The most distinctive residue at this site is a glutamate, the only acidic side chain in a patch made mostly of leucines, prolines, asparagines and glutamines. The patch belongs to Endonuclease V from an unclassified Pseudanabaena, an enzyme of a family known for DNA repair. The binder is a small protein of three helices.

Target sequence: MIFAVDVDYRSGKAVAAGIVFHDWEAHTPDSTFITQTDQVAEYQPGEFYKREMPIILLLLEKLPQLPKIIVIDGYVYLDRYQKAGLGYHLYNALNAQAAVIGVAKSRFKDIPTEAEVFRSDSHRPLYVTAIGIEESEARDLIKKMHGNHRLPTMLKAVDRLCRDSLLIPNPSL
Starting design: MDLVDEVMLRILKKQIKNWKKKAKSKESKKLVKKAKKLFKELKEVVKAGDEDLIDEHFQLTYRVGRVGKRLEAAIAEEEAKQ

That glutamate is the target's Glu61. In the starting design, the binder's Arg10 forms a salt bridge with it. Around Arg10, on helix 1, Val4 and Val7 pack on the target's Leu57 and its neighbors, Lys14 hydrogen-bonds to the backbone of Glu61 and Leu63, and Trp19 packs on Gln97. Helix 3 adds Thr61 and Val64, both against the target's Asn95.

Nobody has measured binding here: structures and outcomes alike are computed.

Q: Take the starting design and make two edits on helix 1, valine 7 to isoleucine and asparagine 18 to isoleucine. How does it fare?

A: This design is a better predicted binder, and both edits carry forward in the current lead. Val7 packs on the target's Leu57, Leu58 and Glu61; Ile7 packs on Pro54, Leu57 and Leu58. Asn18 gives up a hydrogen bond to the backbone of Pro64, and Ile18 packs on Gln65 instead. A likely reason is that the added nonpolar surface makes up for the lost bond, though the two edits are not separated.

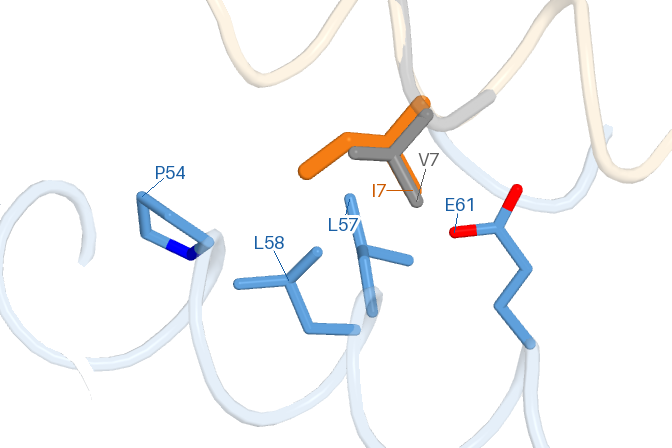
Valine 7 to isoleucine, with the old side chain gray, the new one orange and the target's Pro54, Leu57, Leu58 and Glu61 blue. These views use one predicted model apiece and draw its polar contacts as dashes; the text follows the consensus of the predictions, so the two can differ.

Q: Now two edits on helix 3: glutamate 72 to aspartate and alanine 74 to serine. What changes?

A: The pair is predicted to be tolerated, with binding about the same, so the current lead stays as it was. Neither position has a steady contact with the target before or after. Small changes away from the interface plausibly have little to act on.

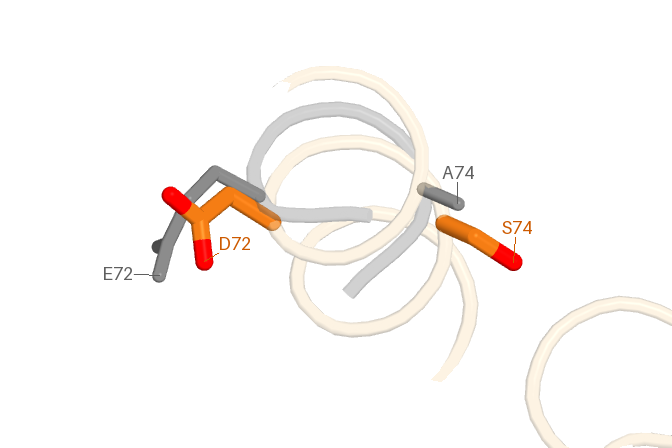
Glutamate 72 to aspartate and alanine 74 to serine, with no target residue close enough to be drawn.

Q: Next come three edits, one per helix: tyrosine replaces tryptophan at 19, tyrosine replaces alanine at 35, and serine replaces glycine at 68. Better or worse?

A: Together they are predicted to be advantageous, and all three join the current lead. Trp19 packs on the target's Gln97, while Tyr19 only grazes it. Ala35 has no steady contact, but Tyr35 packs on Gln97 and hydrogen-bonds to it, and Ser68 does the same where Gly68 made only slight contact. The inference is that polar Gln97 suits side chains that can both pack and hydrogen-bond. Which edit matters most is unknown.

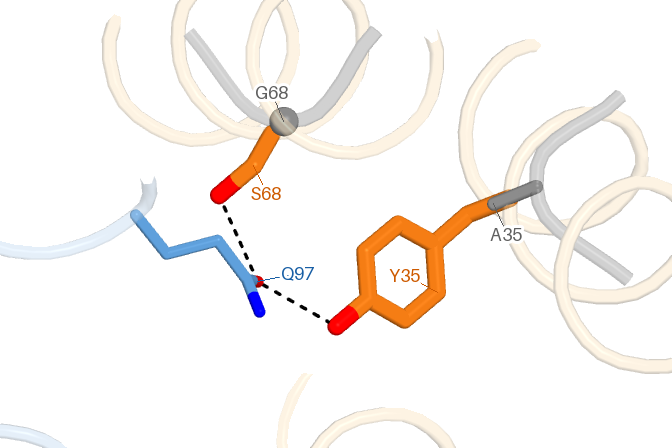
Alanine 35 to tyrosine and glycine 68 to serine, beside the target's Gln97.

Q: Back on helix 1, the edits are arginine 10 to lysine and tyrosine 19 to glutamate. Does the design hold up?

A: No, it is a far poorer predicted binder, and the current lead stands. Arg10 packs on the target's Glu61 and forms a salt bridge with it; Tyr19 makes only light contact with Gln97. The model gives no reliable placement for the edited design, so its new contacts can't be read. Lysine keeps the positive charge, so charge alone may not be enough at position 10, but Glu19 could also be to blame.

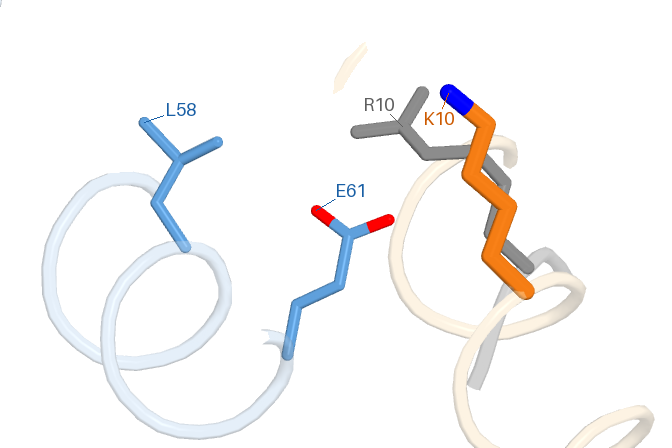
Arginine 10 to lysine, near the target's Leu58 and Glu61.

Q: What follows from isoleucine 7 to leucine on helix 1, together with glutamate 72 to serine on helix 3?

A: The pair is predicted to be strongly damaging, and neither edit is kept. Leu7 packs on the same target residues as Ile7: Pro54, Leu57 and Leu58. Position 72 has no steady contact either way. Elsewhere, the binder's Tyr62 loses a hydrogen bond to the target's Asn92. These contacts don't fully explain so large a drop.

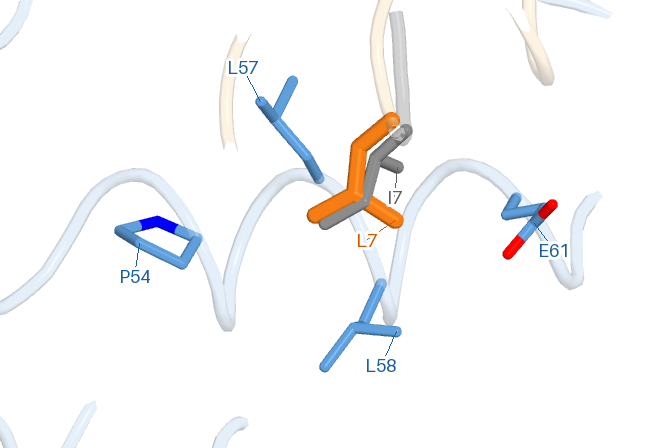
Isoleucine 7 to leucine, near the target's Pro54, Leu57, Leu58 and Glu61.

Q: Consider lysine 22 to histidine on helix 1 and threonine 61 to phenylalanine on helix 3. What is the outcome?

A: This design is predicted to bind far less well, so the current lead is unchanged. Lys22 hydrogen-bonds to the target's Gln65, and Thr61 packs on Asn95. With the edits, the predicted pose is too uncertain to show what replaces those contacts. Phenylalanine is much bulkier than threonine and may not fit beside Asn95, but the histidine can't be ruled out as the cause.

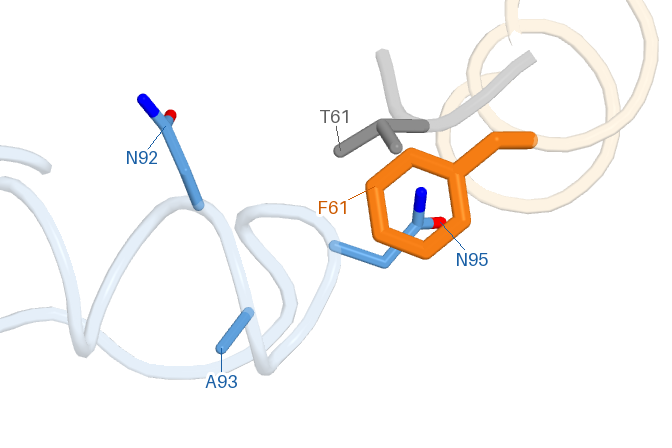
Threonine 61 to phenylalanine, near the target's Asn92, Ala93 and Asn95.

Q: Three edits now: arginine 10 to phenylalanine and leucine 12 to tyrosine on helix 1, and glutamate 72 to arginine on helix 3. How does this one do?

A: It is predicted to impair binding severely, and nothing carries over. In the current lead, Arg10 holds its salt bridge with the target's Glu61, Leu12 packs on Asn95, and Glu72 touches nothing steadily. The edited design has no dependable pose. Phenylalanine has no charge to pair with Glu61, a plausible part of the loss, but the three edits remain tangled.

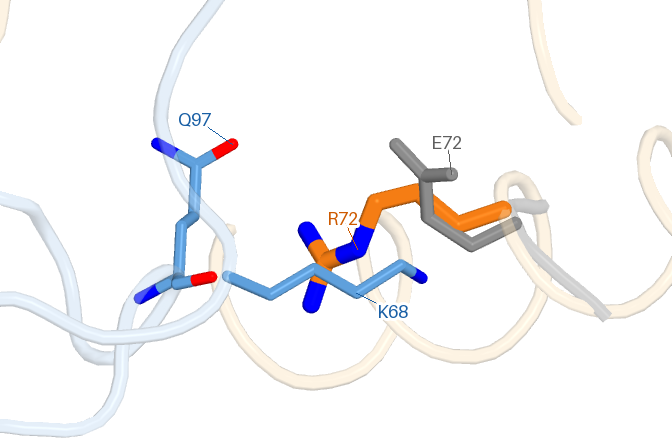
Glutamate 72 to arginine, laid onto the earlier design's pose, with the target's Lys68 and Gln97.

Q: On helix 3, try phenylalanine 58 to leucine with glutamate 72 to aspartate. Is this a gain or a loss?

A: A gain: the design is a better predicted binder and becomes the current lead with both edits. Phe58 has no steady contact, and Leu58 only brushes the target's Asn92. Position 72 stays clear of the target. Elsewhere, Thr61 gains a hydrogen bond to Asn95, while Gln15 loses its contacts with Leu66. With gains and losses this mixed, the contacts give no clear reason.

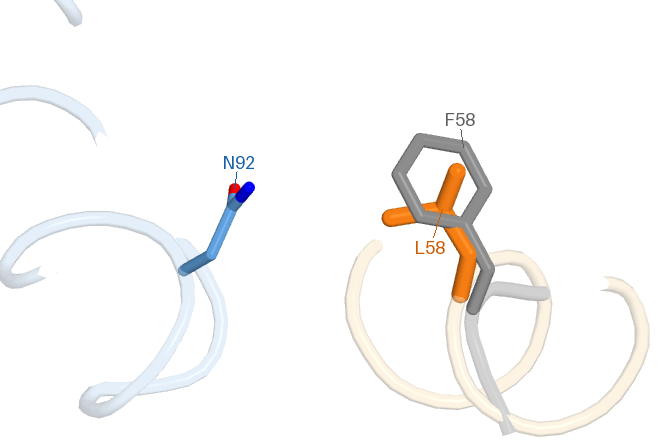
Phenylalanine 58 to leucine, near the target's Asn92.

Q: Two helix 1 edits follow, arginine 10 to histidine and leucine 12 to asparagine. What does the prediction say?

A: It says far poorer binding, and the current lead holds. His10 still packs on and hydrogen-bonds to the target's Glu61, but the salt bridge is gone. Asn12 trades packing on Asn95 for hydrogen bonds to Asn95 and Gln97. Elsewhere, Leu3 loses Pro54 and Lys22 loses its bond to Gln65. Histidine is often uncharged, so a weaker hold on Glu61 is a fair inference, though not the only one.

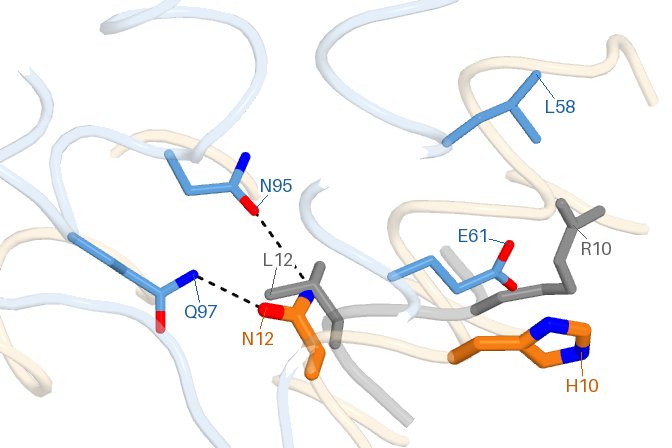
Arginine 10 to histidine and leucine 12 to asparagine, near the target's Leu58, Glu61, Asn95 and Gln97.

Q: What if arginine 10 goes to valine and glutamine 15 to tyrosine on helix 1, with leucine 58 to asparagine on helix 3?

A: The combination is predicted to be badly damaging, and all three edits are dropped. Arg10 has its salt bridge to the target's Glu61, Gln15 lightly meets Leu66 and Gln97, and Leu58 grazes Asn92. No trustworthy pose shows the new contacts. Valine can't replace arginine's charge, which may account for some of the loss.

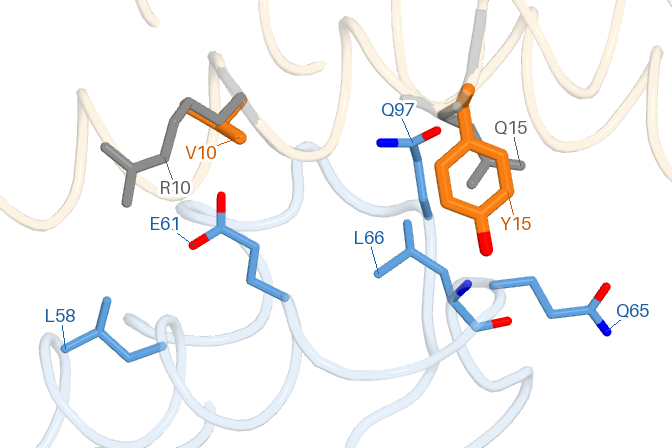
Arginine 10 to valine and glutamine 15 to tyrosine, laid onto the earlier design's pose, with the target's Leu58, Glu61, Gln65, Leu66 and Gln97.

Q: Now leucine 42 to isoleucine on helix 2 and isoleucine 54 to alanine on helix 3. Does either matter?

A: As a pair they are predicted to improve binding, and both enter the current lead. Yet position 42 makes only slight contact with the target's Asn95 before and after, and position 54 has no steady contact at all. The contacts leave this gain unexplained.

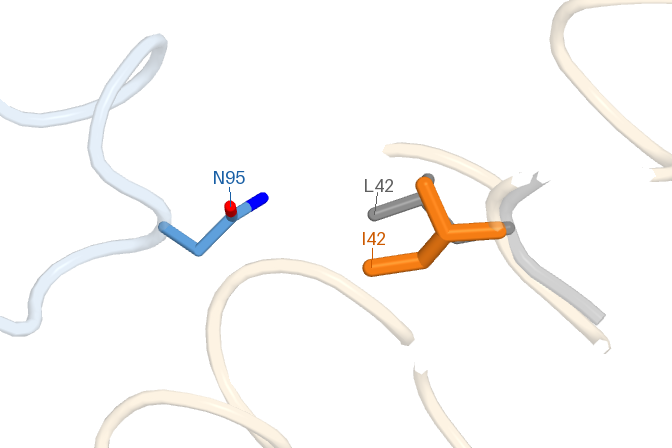
Leucine 42 to isoleucine, near the target's Asn95.

Q: Two helix 3 edits: glutamate 51 to proline and valine 64 to isoleucine. Where does this land?

A: This is a poorer predicted binder, and the current lead is kept. Position 51 has no steady contact either way. Val64 packs on the target's Asn95 and Gln97, while Ile64 packs only on Asn95. The lost Gln97 contact may contribute, but so may the proline.

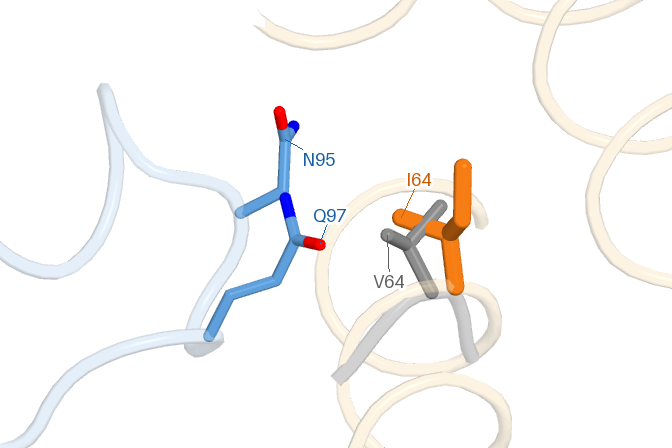
Valine 64 to isoleucine, near the target's Asn95 and Gln97, in the design with proline at 51.

Q: Suppose valine 64 to isoleucine is paired with histidine 57 to tryptophan, also on helix 3. Does the outcome differ?

A: Binding is again predicted to be impaired, and the current lead remains. Trp57 gains packing on the target's Asn92, where His57 had no steady contact. Ile64 again keeps Asn95 but loses Gln97. The large new aromatic contact evidently doesn't make the pair favorable.

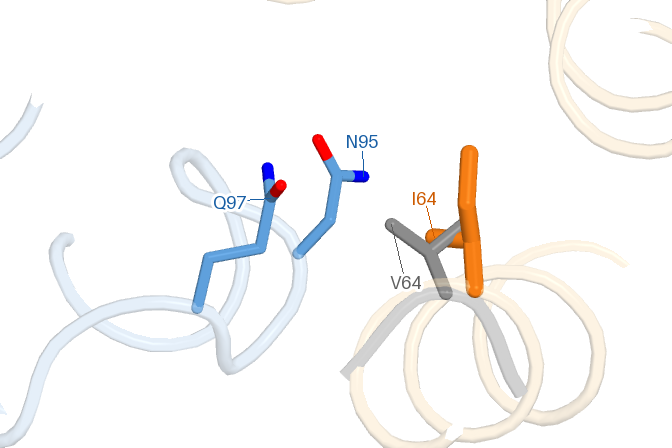
Valine 64 to isoleucine, near the target's Asn95 and Gln97, in the design with tryptophan at 57.

Q: On helix 1, arginine 10 to asparagine comes with lysine 14 to glutamate. What is the result?

A: The design is a far poorer predicted binder, so neither edit is retained. Arg10 gives up its salt bridge with the target's Glu61, and Lys14 gives up hydrogen bonds to the backbone of Glu61 and Leu63. The model offers no firm pose to show what follows. An acidic side chain at 14 would probably be repelled by Glu61, but the share of each edit is unknown.

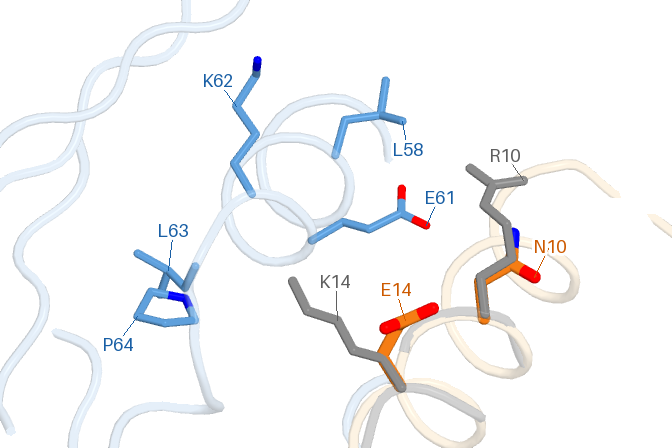
Arginine 10 to asparagine and lysine 14 to glutamate, laid onto the earlier design's pose, with the target's Leu58, Glu61, Lys62, Leu63 and Pro64.

Q: Helix 3 again, with valine 64 to isoleucine and serine 68 to alanine. How does it compare?

A: The two edits are predicted to be damaging, and the current lead stays put. Ile64 packs on the target's Asn95 but not Gln97. Ala68 still packs on Gln97 but loses Ser68's hydrogen bond, since alanine has no polar group to make one. Both changes weaken the hold on Gln97, a reasonable explanation for the pair.

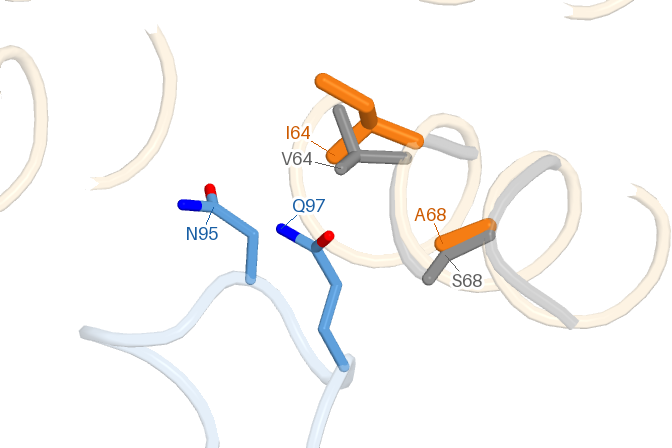
Valine 64 to isoleucine and serine 68 to alanine, near the target's Asn95 and Gln97.

Q: Finally, three helix 3 edits: histidine 57 to tryptophan, valine 64 to isoleucine and arginine 70 to lysine. Which way does it go?

A: It is a poorer predicted binder than the current lead, which is kept. Trp57 packs on the target's Asn92, Ile64 loses Gln97 while keeping Asn95, and position 70 has no steady contact before or after. The loss at Gln97 may again play a part.

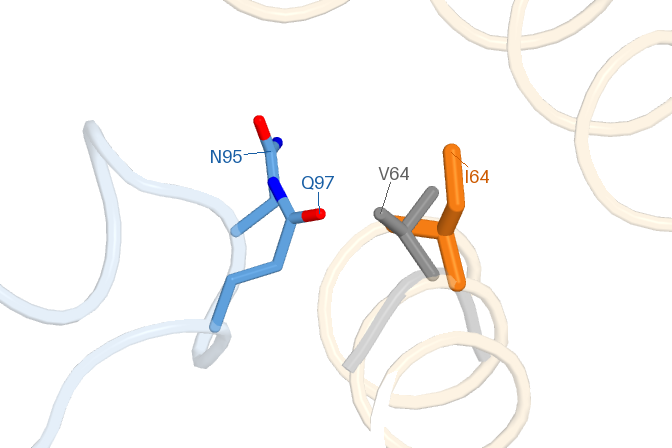
Valine 64 to isoleucine, near the target's Asn95 and Gln97, in the design with tryptophan at 57 and lysine at 70.

The best design overall is therefore the one that gained isoleucine 42 and alanine 54. It is predicted to bind far better than the starting design.

Final design: MDLVDEIMLRILKKQIKIYKKKAKSKESKKLVKKYKKLFKEIKEVVKAGDEDLADEHLQLTYRVGRVSKRLDAAIAEEEAKQ

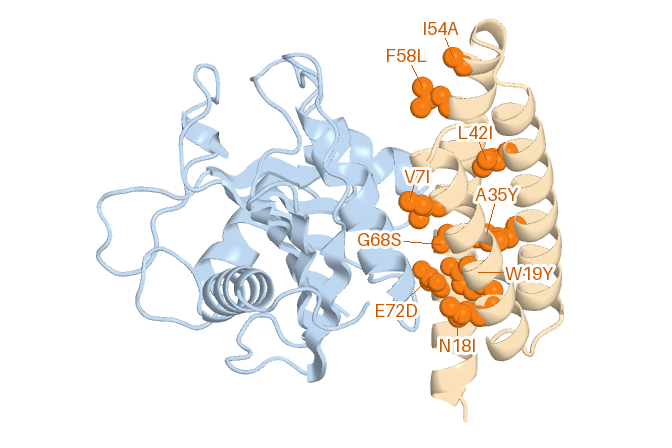
The whole final complex, with the target pale blue, the binder pale orange and the side chains that differ from the start shown as orange spheres.

Q: What does this target want from a binder?

A: The predictions favor an arginine at position 10, facing the target's Glu61. Lysine, phenylalanine, histidine, valine and asparagine all fare far worse there, though always alongside other edits. Nearby, Lys14 should stay basic; its one acidic replacement came with the loss of Arg10.

Along helix 1, nonpolar side chains suit the target's Pro54, Leu57 and Leu58. Isoleucine is favored at 7, while leucine there did badly in company with serine 72. Ile18 packs on Gln65, and Leu12 packs on Asn95.

Gln97 calls for side chains that pack and hydrogen-bond, as Tyr35 and Ser68 do. Asn95 is met by Thr61 and Val64. Phenylalanine at 61 is best avoided, with the doubt that histidine 22 came with it. Isoleucine at 64 loses Gln97 and ranks lower in all four pairings, but it is never tested alone.

Contact counts for less than it seems: Trp57 gains one without a predicted benefit, while edits at 42 and 54 are favored with almost none.